A leucine on a helical face, with glutamates to one side and arginines to the other, marked the site studied on a DUF2383 domain-containing protein from Rhodovulum. A 75-residue minibinder against this site was mutated in successive designs, each compared with its parent, the best design up to that point. All structures and binding outcomes were computational predictions, and none came from an assay.

Target sequence: MSLPISRSTAEALEAAIQSHLLLRGRLRQAVQTGRAGISPEEASAQGGCDLDRLLGGGDLAAAARGARHVREIARSHAEFHACAGRILRLVADRRVGTAERALGVELRDISNRMIAEIEALQDELKAPTGA

Starting binder sequence: MSFPKYNLKEFAKQLSLPNPEFSSPEEAEEDFEQRKRNARRYAEASGLEEELEAVEEELEADYEEAMEEIRRRAA

A model of the two together, with the target as the first chain:
Amino acid sequence: MSLPISRSTAEALEAAIQSHLLLRGRLRQAVQTGRAGISPEEASAQGGCDLDRLLGGGDLAAAARGARHVREIARSHAEFHACAGRILRLVADRRVGTAERALGVELRDISNRMIAEIEALQDELKAPTGA
Amino acid sequence: MSFPKYNLKEFAKQLSLPNPEFSSPEEAEEDFEQRKRNARRYAEASGLEEELEAVEEELEADYEEAMEEIRRRAA
Repeated sequence: MSLPISRSTAEALEAAIQSHLLLRGRLRQAVQTGRAGISPEEASAQGGCDLDRLLGGGDLAAAARGARHVREIARSHAEFHACAGRILRLVADRRVGTAERALGVELRDISNRMIAEIEALQDELKAPTGA
Repeated sequence: MSFPKYNLKEFAKQLSLPNPEFSSPEEAEEDFEQRKRNARRYAEASGLEEELEAVEEELEADYEEAMEEIRRRAA
């Protein structure tokens, strides 16, 4: 089901942005309440994430005009999940102030970079493919 | 789909925490526009579109405050 590959890939990228924003919401709730609905190990795990499947499946590499955006998305995505796991470990250790800063500064910065790179790739996918 | 049960204003606060210091008006505009796009994305994913106008007003107020701070530092 690779047709139309550029449109379906852009839609999958949009869904991936939305799912990571929802995960940020779950992390905020965990920091606020001290209770997480997922473990630090689950939050750290890239392999259970839809974006990781897109990165590993070859469709992004086939659709992209070069490797730069895909590499930056992969880097920031790994940073996102590492930071998410750290936040939940801080919550488990009752280090709420540190968890709030990691969420509000570190994860926000990682998330904004990741989303900006995804948006740049989406823009490439929507642009007419000239020869 | 097990996303948090809180309103869009709670999410928008997460977008604006903590206090970013912008070095230019252009930087503030980019940040503000990204916050608006992501608030819309979250609202659409969460079924909170009814709250979006109020949140966008709040983000505009945050933008105006950021711009005022930039002007204050330049004076």

In the starting model, that leucine, target Leu21, was surrounded by binder Phe11 from helix 1 and Asn38, Arg41 and Tyr42 from helix 2. Binder Arg37 and Arg41 formed salt bridges with the target's glutamates, and binder Ala45 rested against target Gln18 and Leu22.

## Design 1

Met1Phe + Arg41Glu made the modelled interaction far weaker. In the parent, binder Arg41 paired with target Glu14 and Glu119 and lay against Ile17 and Leu21, whereas binder Met1 had no lasting contact. The mutant could not be placed reliably. Repulsion between the new glutamate and the target's acidic pair was a likely cause, although the mutations were not tested separately.

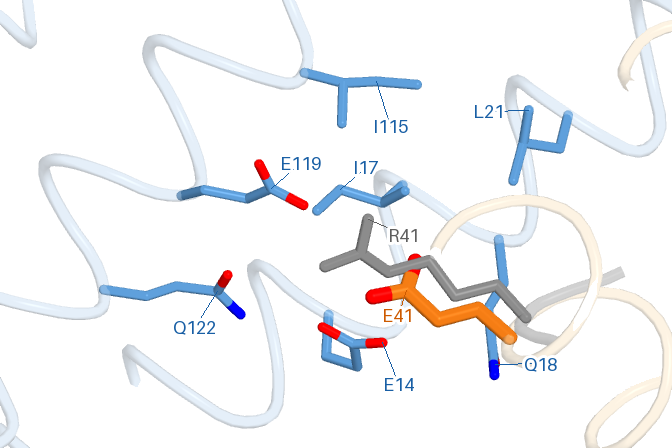
Arg41Glu overlaid on the parent's pose near target Glu14, Ile17, Leu21 and Glu119, with the old side chain in gray, the new one in orange and target residues in blue. The close-ups each come from a single predicted structure, whose polar contacts are dashed; the text counts only contacts that most of the models share.

## Design 2

Phe3Leu + Asn19Lys strengthened the modelled interaction, and this design became the parent. In the binder's N-terminal loop, Phe3 had grazed target Leu22, and Leu3 instead grazed Gln29. Binder loop position 19 made no stable contact as either residue. Elsewhere, binder Leu15 gained a backbone hydrogen bond to target Arg108, which suggested an indirect benefit that could not be assigned to either mutation.

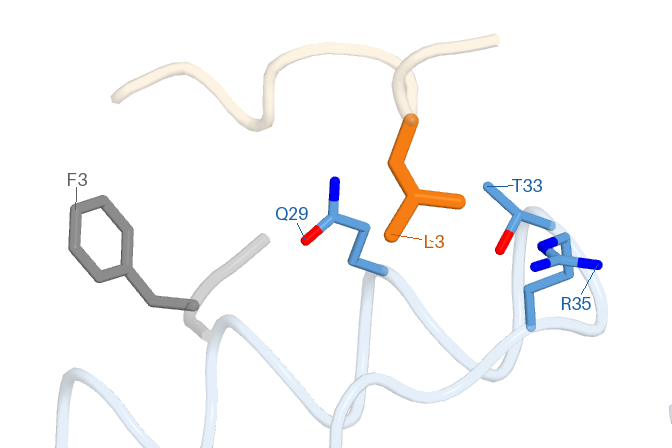
Phe3Leu near target Gln29, Thr33 and Arg35, with the earlier binder overlaid on the new pose.

## Design 3

With Gln14Leu + Tyr42Phe, the predicted interaction weakened sharply. Gln14, on binder helix 1, had packed against target Arg24, Arg28 and Leu103, but Leu14 only brushed Gly25, Arg28 and Gln29. Binder Phe42 kept the tyrosine's contact with target Leu22 and lost that with Leu21. The pose shifted, and the salt bridge from binder Glu10 to target Arg28 and the hydrogen bond from binder Leu15 to target Arg108 disappeared. Either mutation could have been responsible.

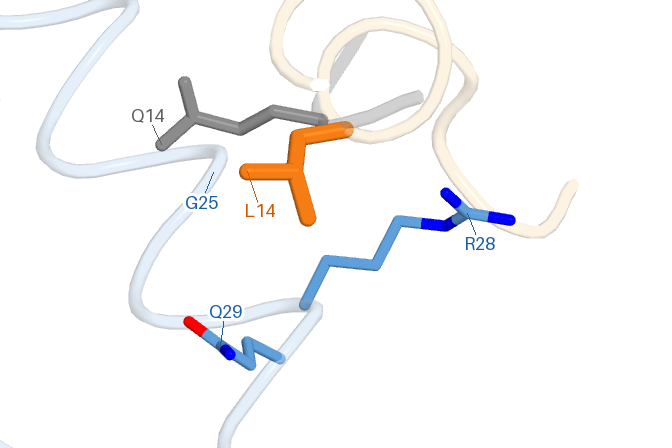
Gln14Leu near target Gly25, Arg28 and Gln29, with the parent overlaid on the new pose.

## Design 4

Phe11Tyr alone gave a weaker modelled interaction. Binder Phe11 had sat against target Leu21 and Gly25, which the tyrosine hardly reached. Binder Tyr42 also lost target Leu21, and binder Leu15 lost its bond to target Arg108. The added hydroxyl was probably hard to accommodate on this nonpolar patch.

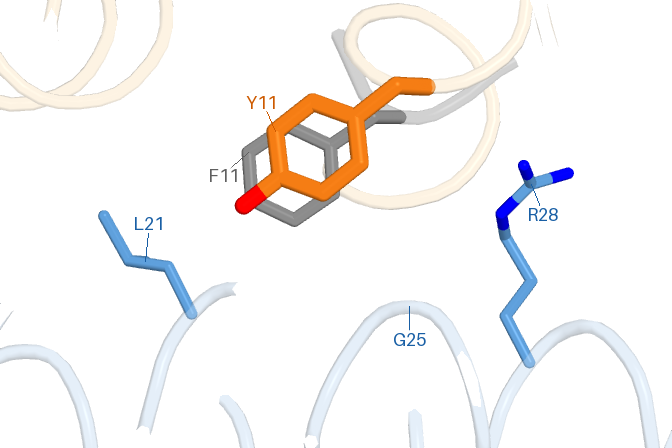
Phe11Tyr beside target Leu21, Gly25 and Arg28.

## Design 5

Pro4Asn + Leu17Trp left the modelled interaction essentially unchanged, and the parent was retained. Both positions lay in binder loops. Asn4 lost the proline's faint contact with target Gln29, and Trp17 exchanged a backbone hydrogen bond to target Arg108 for glancing contact with Glu100 and Gly104. A new hydrogen bond from binder Gln34 to the backbone of target Asn112 may have offset these losses.

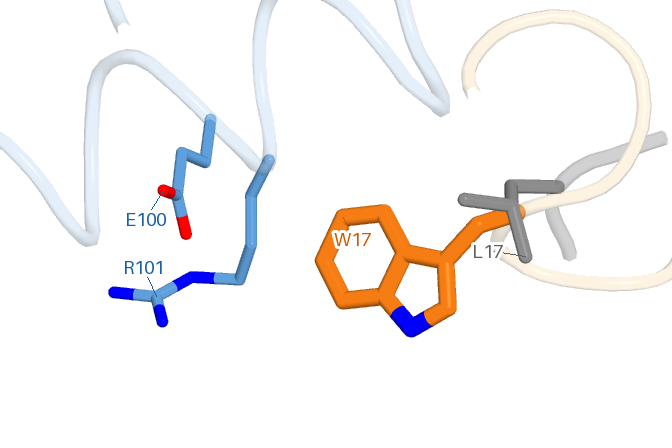
Leu17Trp beside target Glu100 and Arg101.

## Design 6

The modelled interaction became much weaker with Tyr42Lys. Binder Tyr42 had covered target Leu21 and Leu22, and with lysine there no dependable pose emerged. A flexible, charged side chain was presumably a poor substitute for an aromatic ring on these leucines.

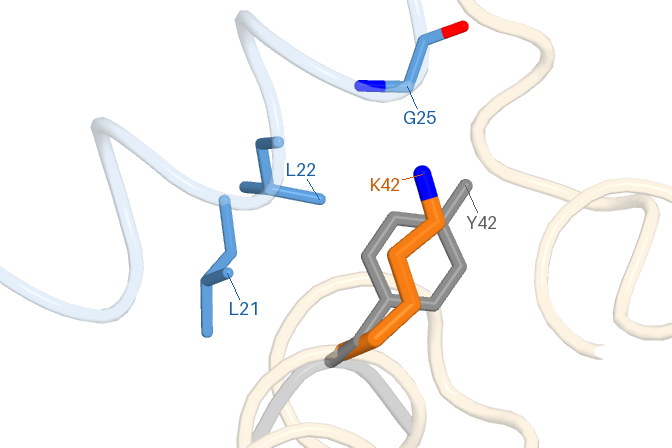
Tyr42Lys overlaid on the parent's pose near target Leu21, Leu22 and Gly25.

## Design 7

Leu3Phe + Tyr42Ala greatly weakened the predicted interaction. Binder Ala42 no longer held target Leu21 or Leu22, although binder Phe3 settled against Leu22 in place of the leucine's light contact with target Gln29. The polar links from binder Glu10 and Leu15 to target Arg28 and Arg108 were lost. Alanine was probably too small to cover the leucines, but the reversion at position 3 may also have contributed.

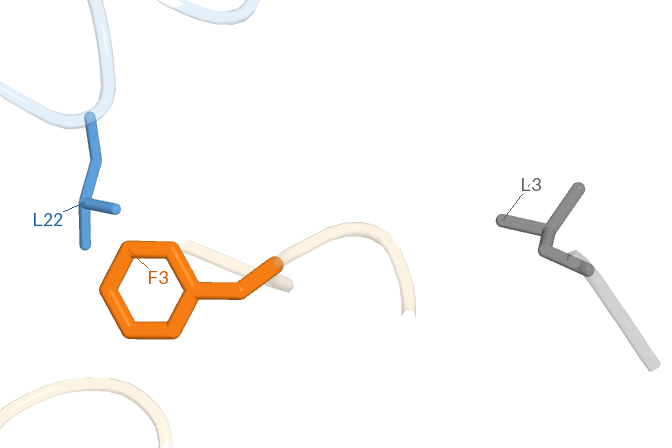
Leu3Phe near target Leu22, with the parent overlaid on the new pose.

## Design 8

Tyr42Glu produced a far weaker modelled interaction. The packing of binder Tyr42 against target Leu21 and Leu22 gave way to an uncertain pose. Because both lysine and glutamate fared badly here, the loss of hydrophobic cover seemed to matter more than the sign of the charge.

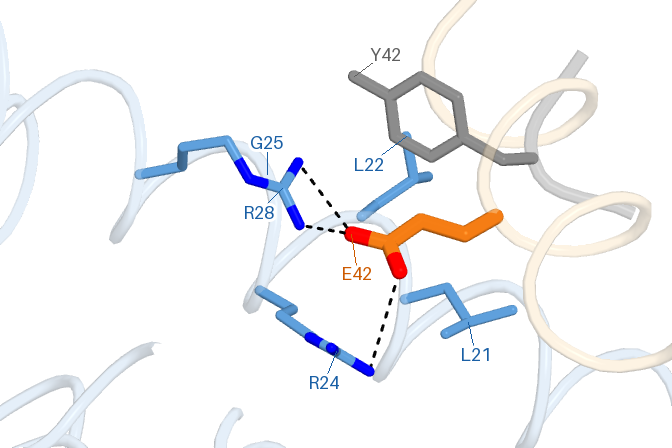
Tyr42Glu with target Leu21, Leu22, Arg24, Gly25 and Arg28.

## Design 9

For Phe11Tyr + Leu17His, the modelled interaction was weaker than the parent's. Binder Tyr11 only skimmed target Leu21, and binder His17 lay against target Gly104 instead of bonding through its backbone to Arg108. In the shifted pose, binder Asp31 gained a hydrogen bond to target Asn112, but binder Arg41 left target Leu21 and binder Glu10 lost its salt bridge. Phe11Tyr had been unfavorable alone, so the histidine's effect remained unclear.

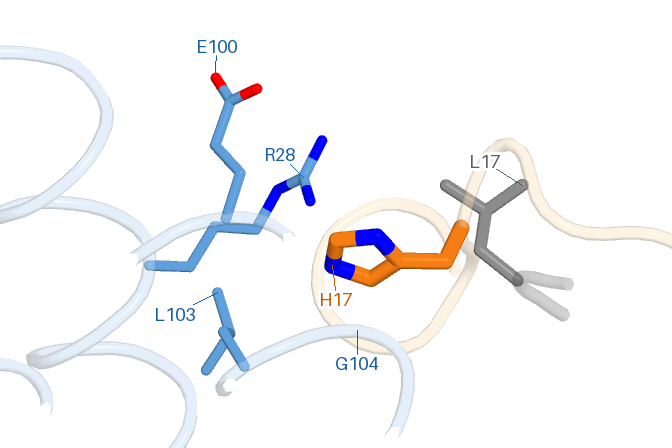
Leu17His with target Arg28, Glu100, Leu103 and Gly104.

## Design 10

Leu15Phe + Arg41Tyr caused a large drop in predicted interaction strength. Binder Leu15, on helix 1, had bonded to target Arg108, and binder Arg41 had bridged target Glu14 and Glu119. The mutant had no well-defined pose. Tyrosine could not supply the positive charge for those salt bridges, a plausible explanation that did not exclude a cost from Phe15.

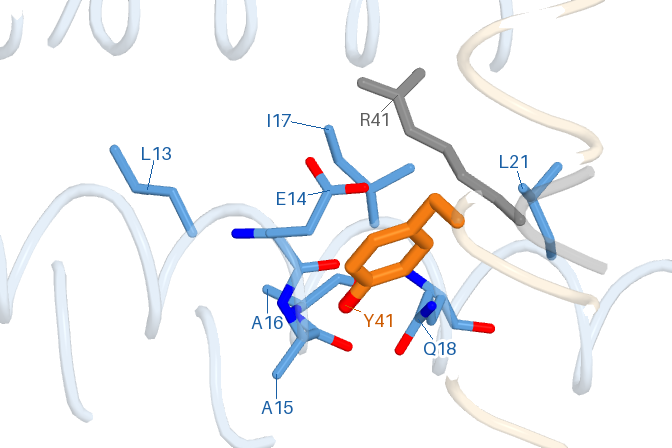
Arg41Tyr overlaid on the parent's pose near target Glu14, Ile17, Gln18 and Leu21.

## Design 11

Leu15Tyr weakened the modelled interaction. Binder Tyr15 preserved the backbone hydrogen bond to target Arg108 and added packing against Arg24 and Arg108, so the contacts did not account for the result.

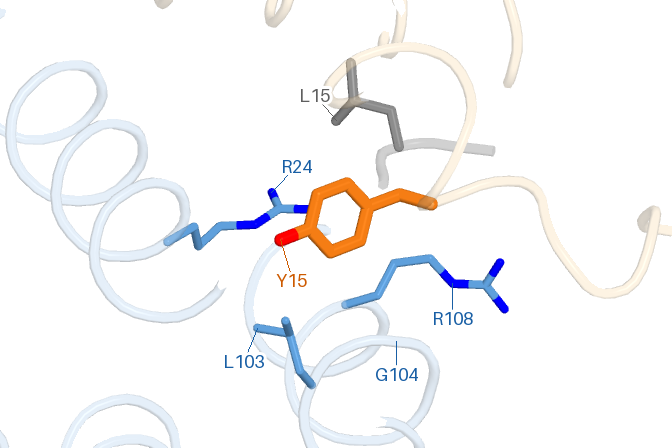
Leu15Tyr with target Arg24, Leu103, Gly104 and Arg108.

## Design 12

Tyr6Leu + Gln14Ile yielded a stronger modelled interaction, and both mutations were carried forward. In the binder's N-terminal loop, Leu6 kept the tyrosine's contacts with target Gly25 and Arg28 and also reached Gln29. Binder Ile14 lost target Leu103 but stayed against Arg24 and Arg28, adding a backbone hydrogen bond to Arg24. These aliphatic side chains may have fitted well along the nonpolar stems of the arginines, although their separate contributions were not resolved.

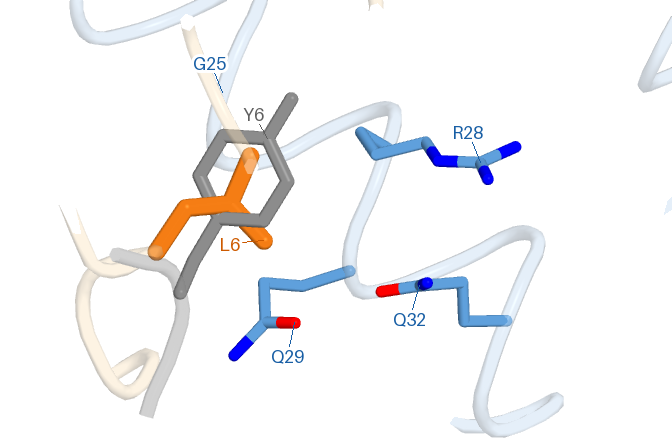
Tyr6Leu with target Gly25, Arg28, Gln29 and Gln32.

## Design 13

With Lys5Tyr, the modelled interaction grew far stronger, and the design became the new parent. Binder Lys5, also in the N-terminal loop, had made only marginal contact with target Gln29, whereas Tyr5 packed against Leu22 and Arg26. The ring probably helped by covering the leucine and the arginine's stem, and removing a positive charge near that arginine may have added to the gain.

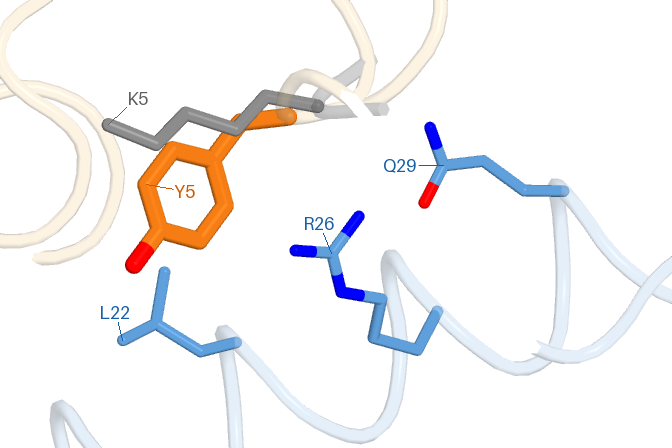
Lys5Tyr with target Leu22, Arg26 and Gln29.

## Design 14

Leu6Lys left the predicted interaction much weaker. Binder Leu6 had nestled against target Gly25, Arg28 and Gln29, but the lysine found no stable partner. Binder Leu3 and Pro4 also lost their backbone hydrogen bonds to target Arg26, and binder Tyr5 slipped off that residue. The leucine therefore appeared to anchor the loop on a surface where a charged side chain was unwelcome.

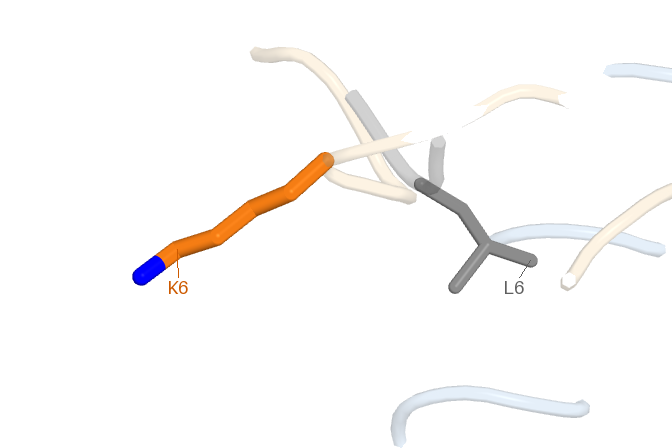
Leu6Lys with the parent overlaid on the new pose and no target residue near enough to be drawn.

## Design 15

Arg41Ala + Tyr42Asn severely weakened the modelled interaction. In the parent, these helix 2 neighbors supplied salt bridges to target Glu14 and Glu119 and packing across Ile17, Gln18, Leu21 and Leu22. The mutant's position on the target was uncertain, consistent with the simultaneous removal of a positive charge and an aromatic ring.

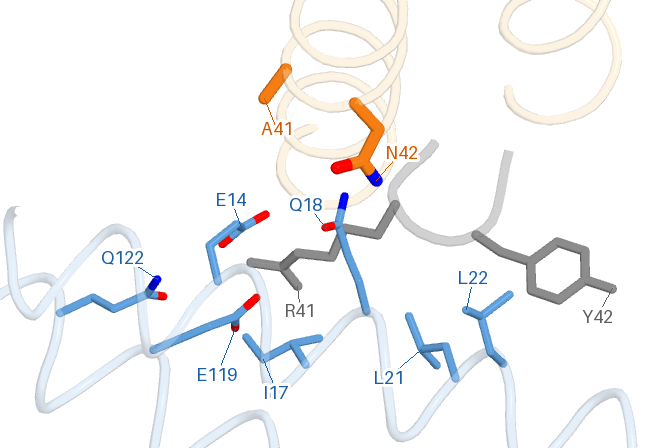
Arg41Ala + Tyr42Asn overlaid on the parent's pose near target Glu14, Ile17, Leu21, Leu22 and Glu119.

## Design 16

After Phe11Leu + Asn38Phe, the modelled interaction was far weaker. Binder Phe11 and Asn38 had approached target Leu21 from different helices, with Phe11 also covering target Gly25, and the mutant gave no trustworthy pose. Shrinking one side chain while enlarging the other may have spoiled the fit around the leucine, but neither change was examined alone.

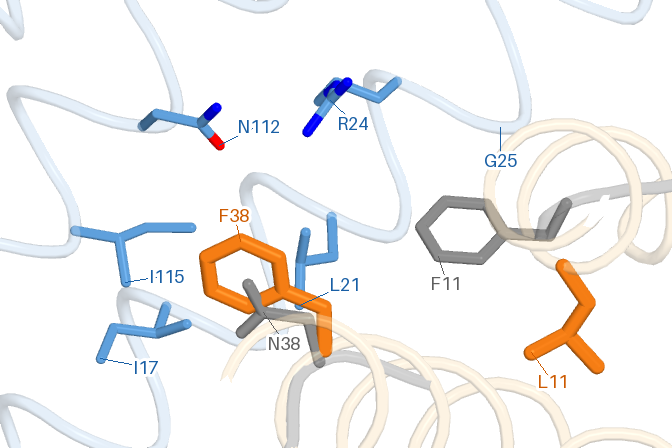
Phe11Leu + Asn38Phe overlaid on the parent's pose near target Ile17, Leu21, Arg24, Gly25, Asn112 and Ile115.

## Design 17

Arg37Lys made no appreciable difference to the modelled interaction and was not carried forward. On binder helix 2, Lys37 maintained the arginine's salt bridge to target Glu119, suggesting that either positive side chain could serve. Binder Gln34 gained a hydrogen bond to the same glutamate, and a close approach between binder Arg35 and the like-charged target Arg108 was relieved, without net benefit.

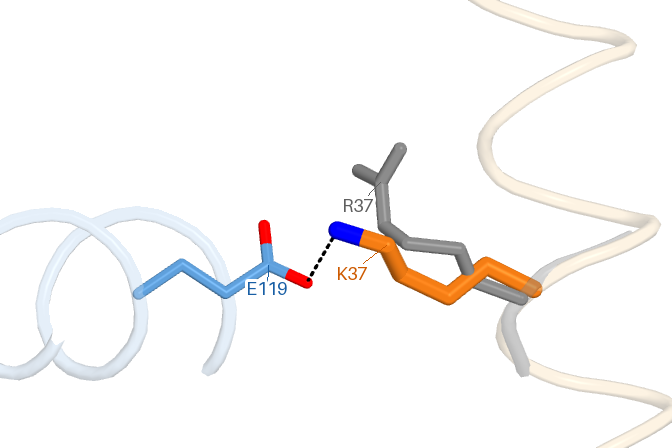
Arg37Lys beside target Glu119.

## Design 18

Leu3Phe + Leu6Asp made the predicted interaction much weaker. Binder Phe3 packed against target Arg26 in place of a backbone hydrogen bond, and binder Asp6 lost the contacts with target Gly25, Arg28 and Gln29. Binder Pro4, Tyr5 and Ile14 also lost their bond to target Arg26, packing on Leu22 and packing on Arg24, respectively. The resemblance to Leu6Lys pointed to a need for nonpolar packing at position 6, although Phe3 may have shared the cost.

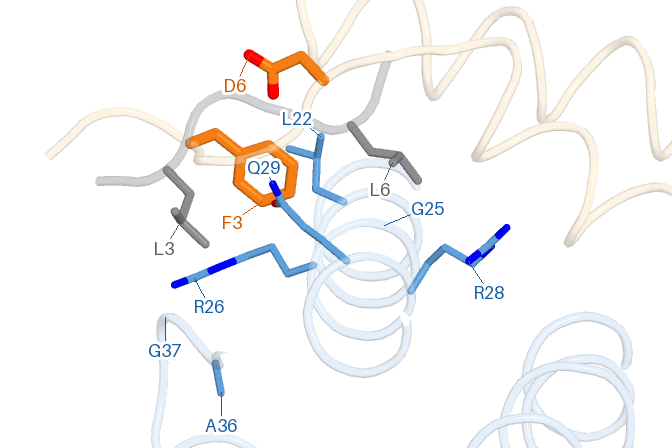
Leu3Phe + Leu6Asp with target Leu22, Gly25, Arg26, Arg28 and Gln29.

## Final design

Design 13 was the best overall, with a modelled interaction far stronger than that of the starting binder and a confidently predicted interface. It carried Phe3Leu + Lys5Tyr + Tyr6Leu + Gln14Ile + Asn19Lys.

Final binder sequence: MSLPYLNLKEFAKILSLPKPEFSSPEEAEEDFEQRKRNARRYAEASGLEEELEAVEEELEADYEEAMEEIRRRAA

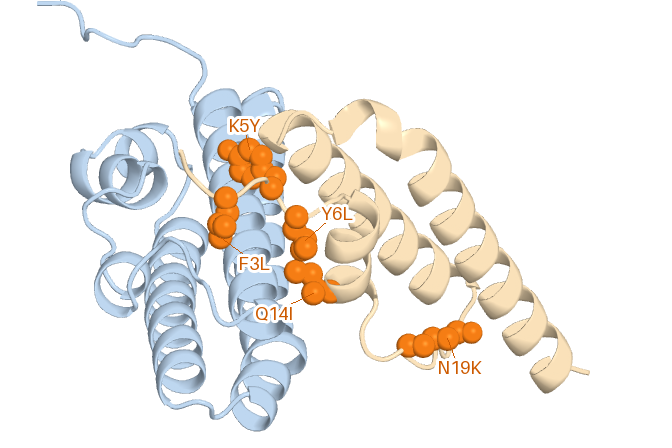
The final complex, with the target in pale blue, the binder in pale orange and side chains that differ from the start as orange spheres.

## What the predictions favored

The predictions favored a binder that enclosed target Leu21 and Leu22 and complemented the neighboring glutamates. This meant phenylalanine at binder position 11, tyrosine at 42 and arginine at 41, where one side chain both packed on the target helix and paired with its Glu14 and Glu119. The evidence for Arg41 came only from double mutants, all of which fared far worse. Position 37 accepted arginine or lysine. In the binder's N-terminal loop, the models preferred tyrosine at 5, against target Leu22 and Arg26, and leucine at 6, against target Gly25, Arg28 and Gln29. Isoleucine at binder position 14, introduced together with that leucine, lay along target Arg24 and Arg28.

The predictions disfavored charged residues at binder positions 6 and 42, loss of the arginine at 41, and tyrosine at 11 or 15. Even an added hydroxyl beside target Leu21 weakened the modelled interaction, whereas the largest predicted gain came from placing an aromatic ring at a loop position that had scarcely engaged the target.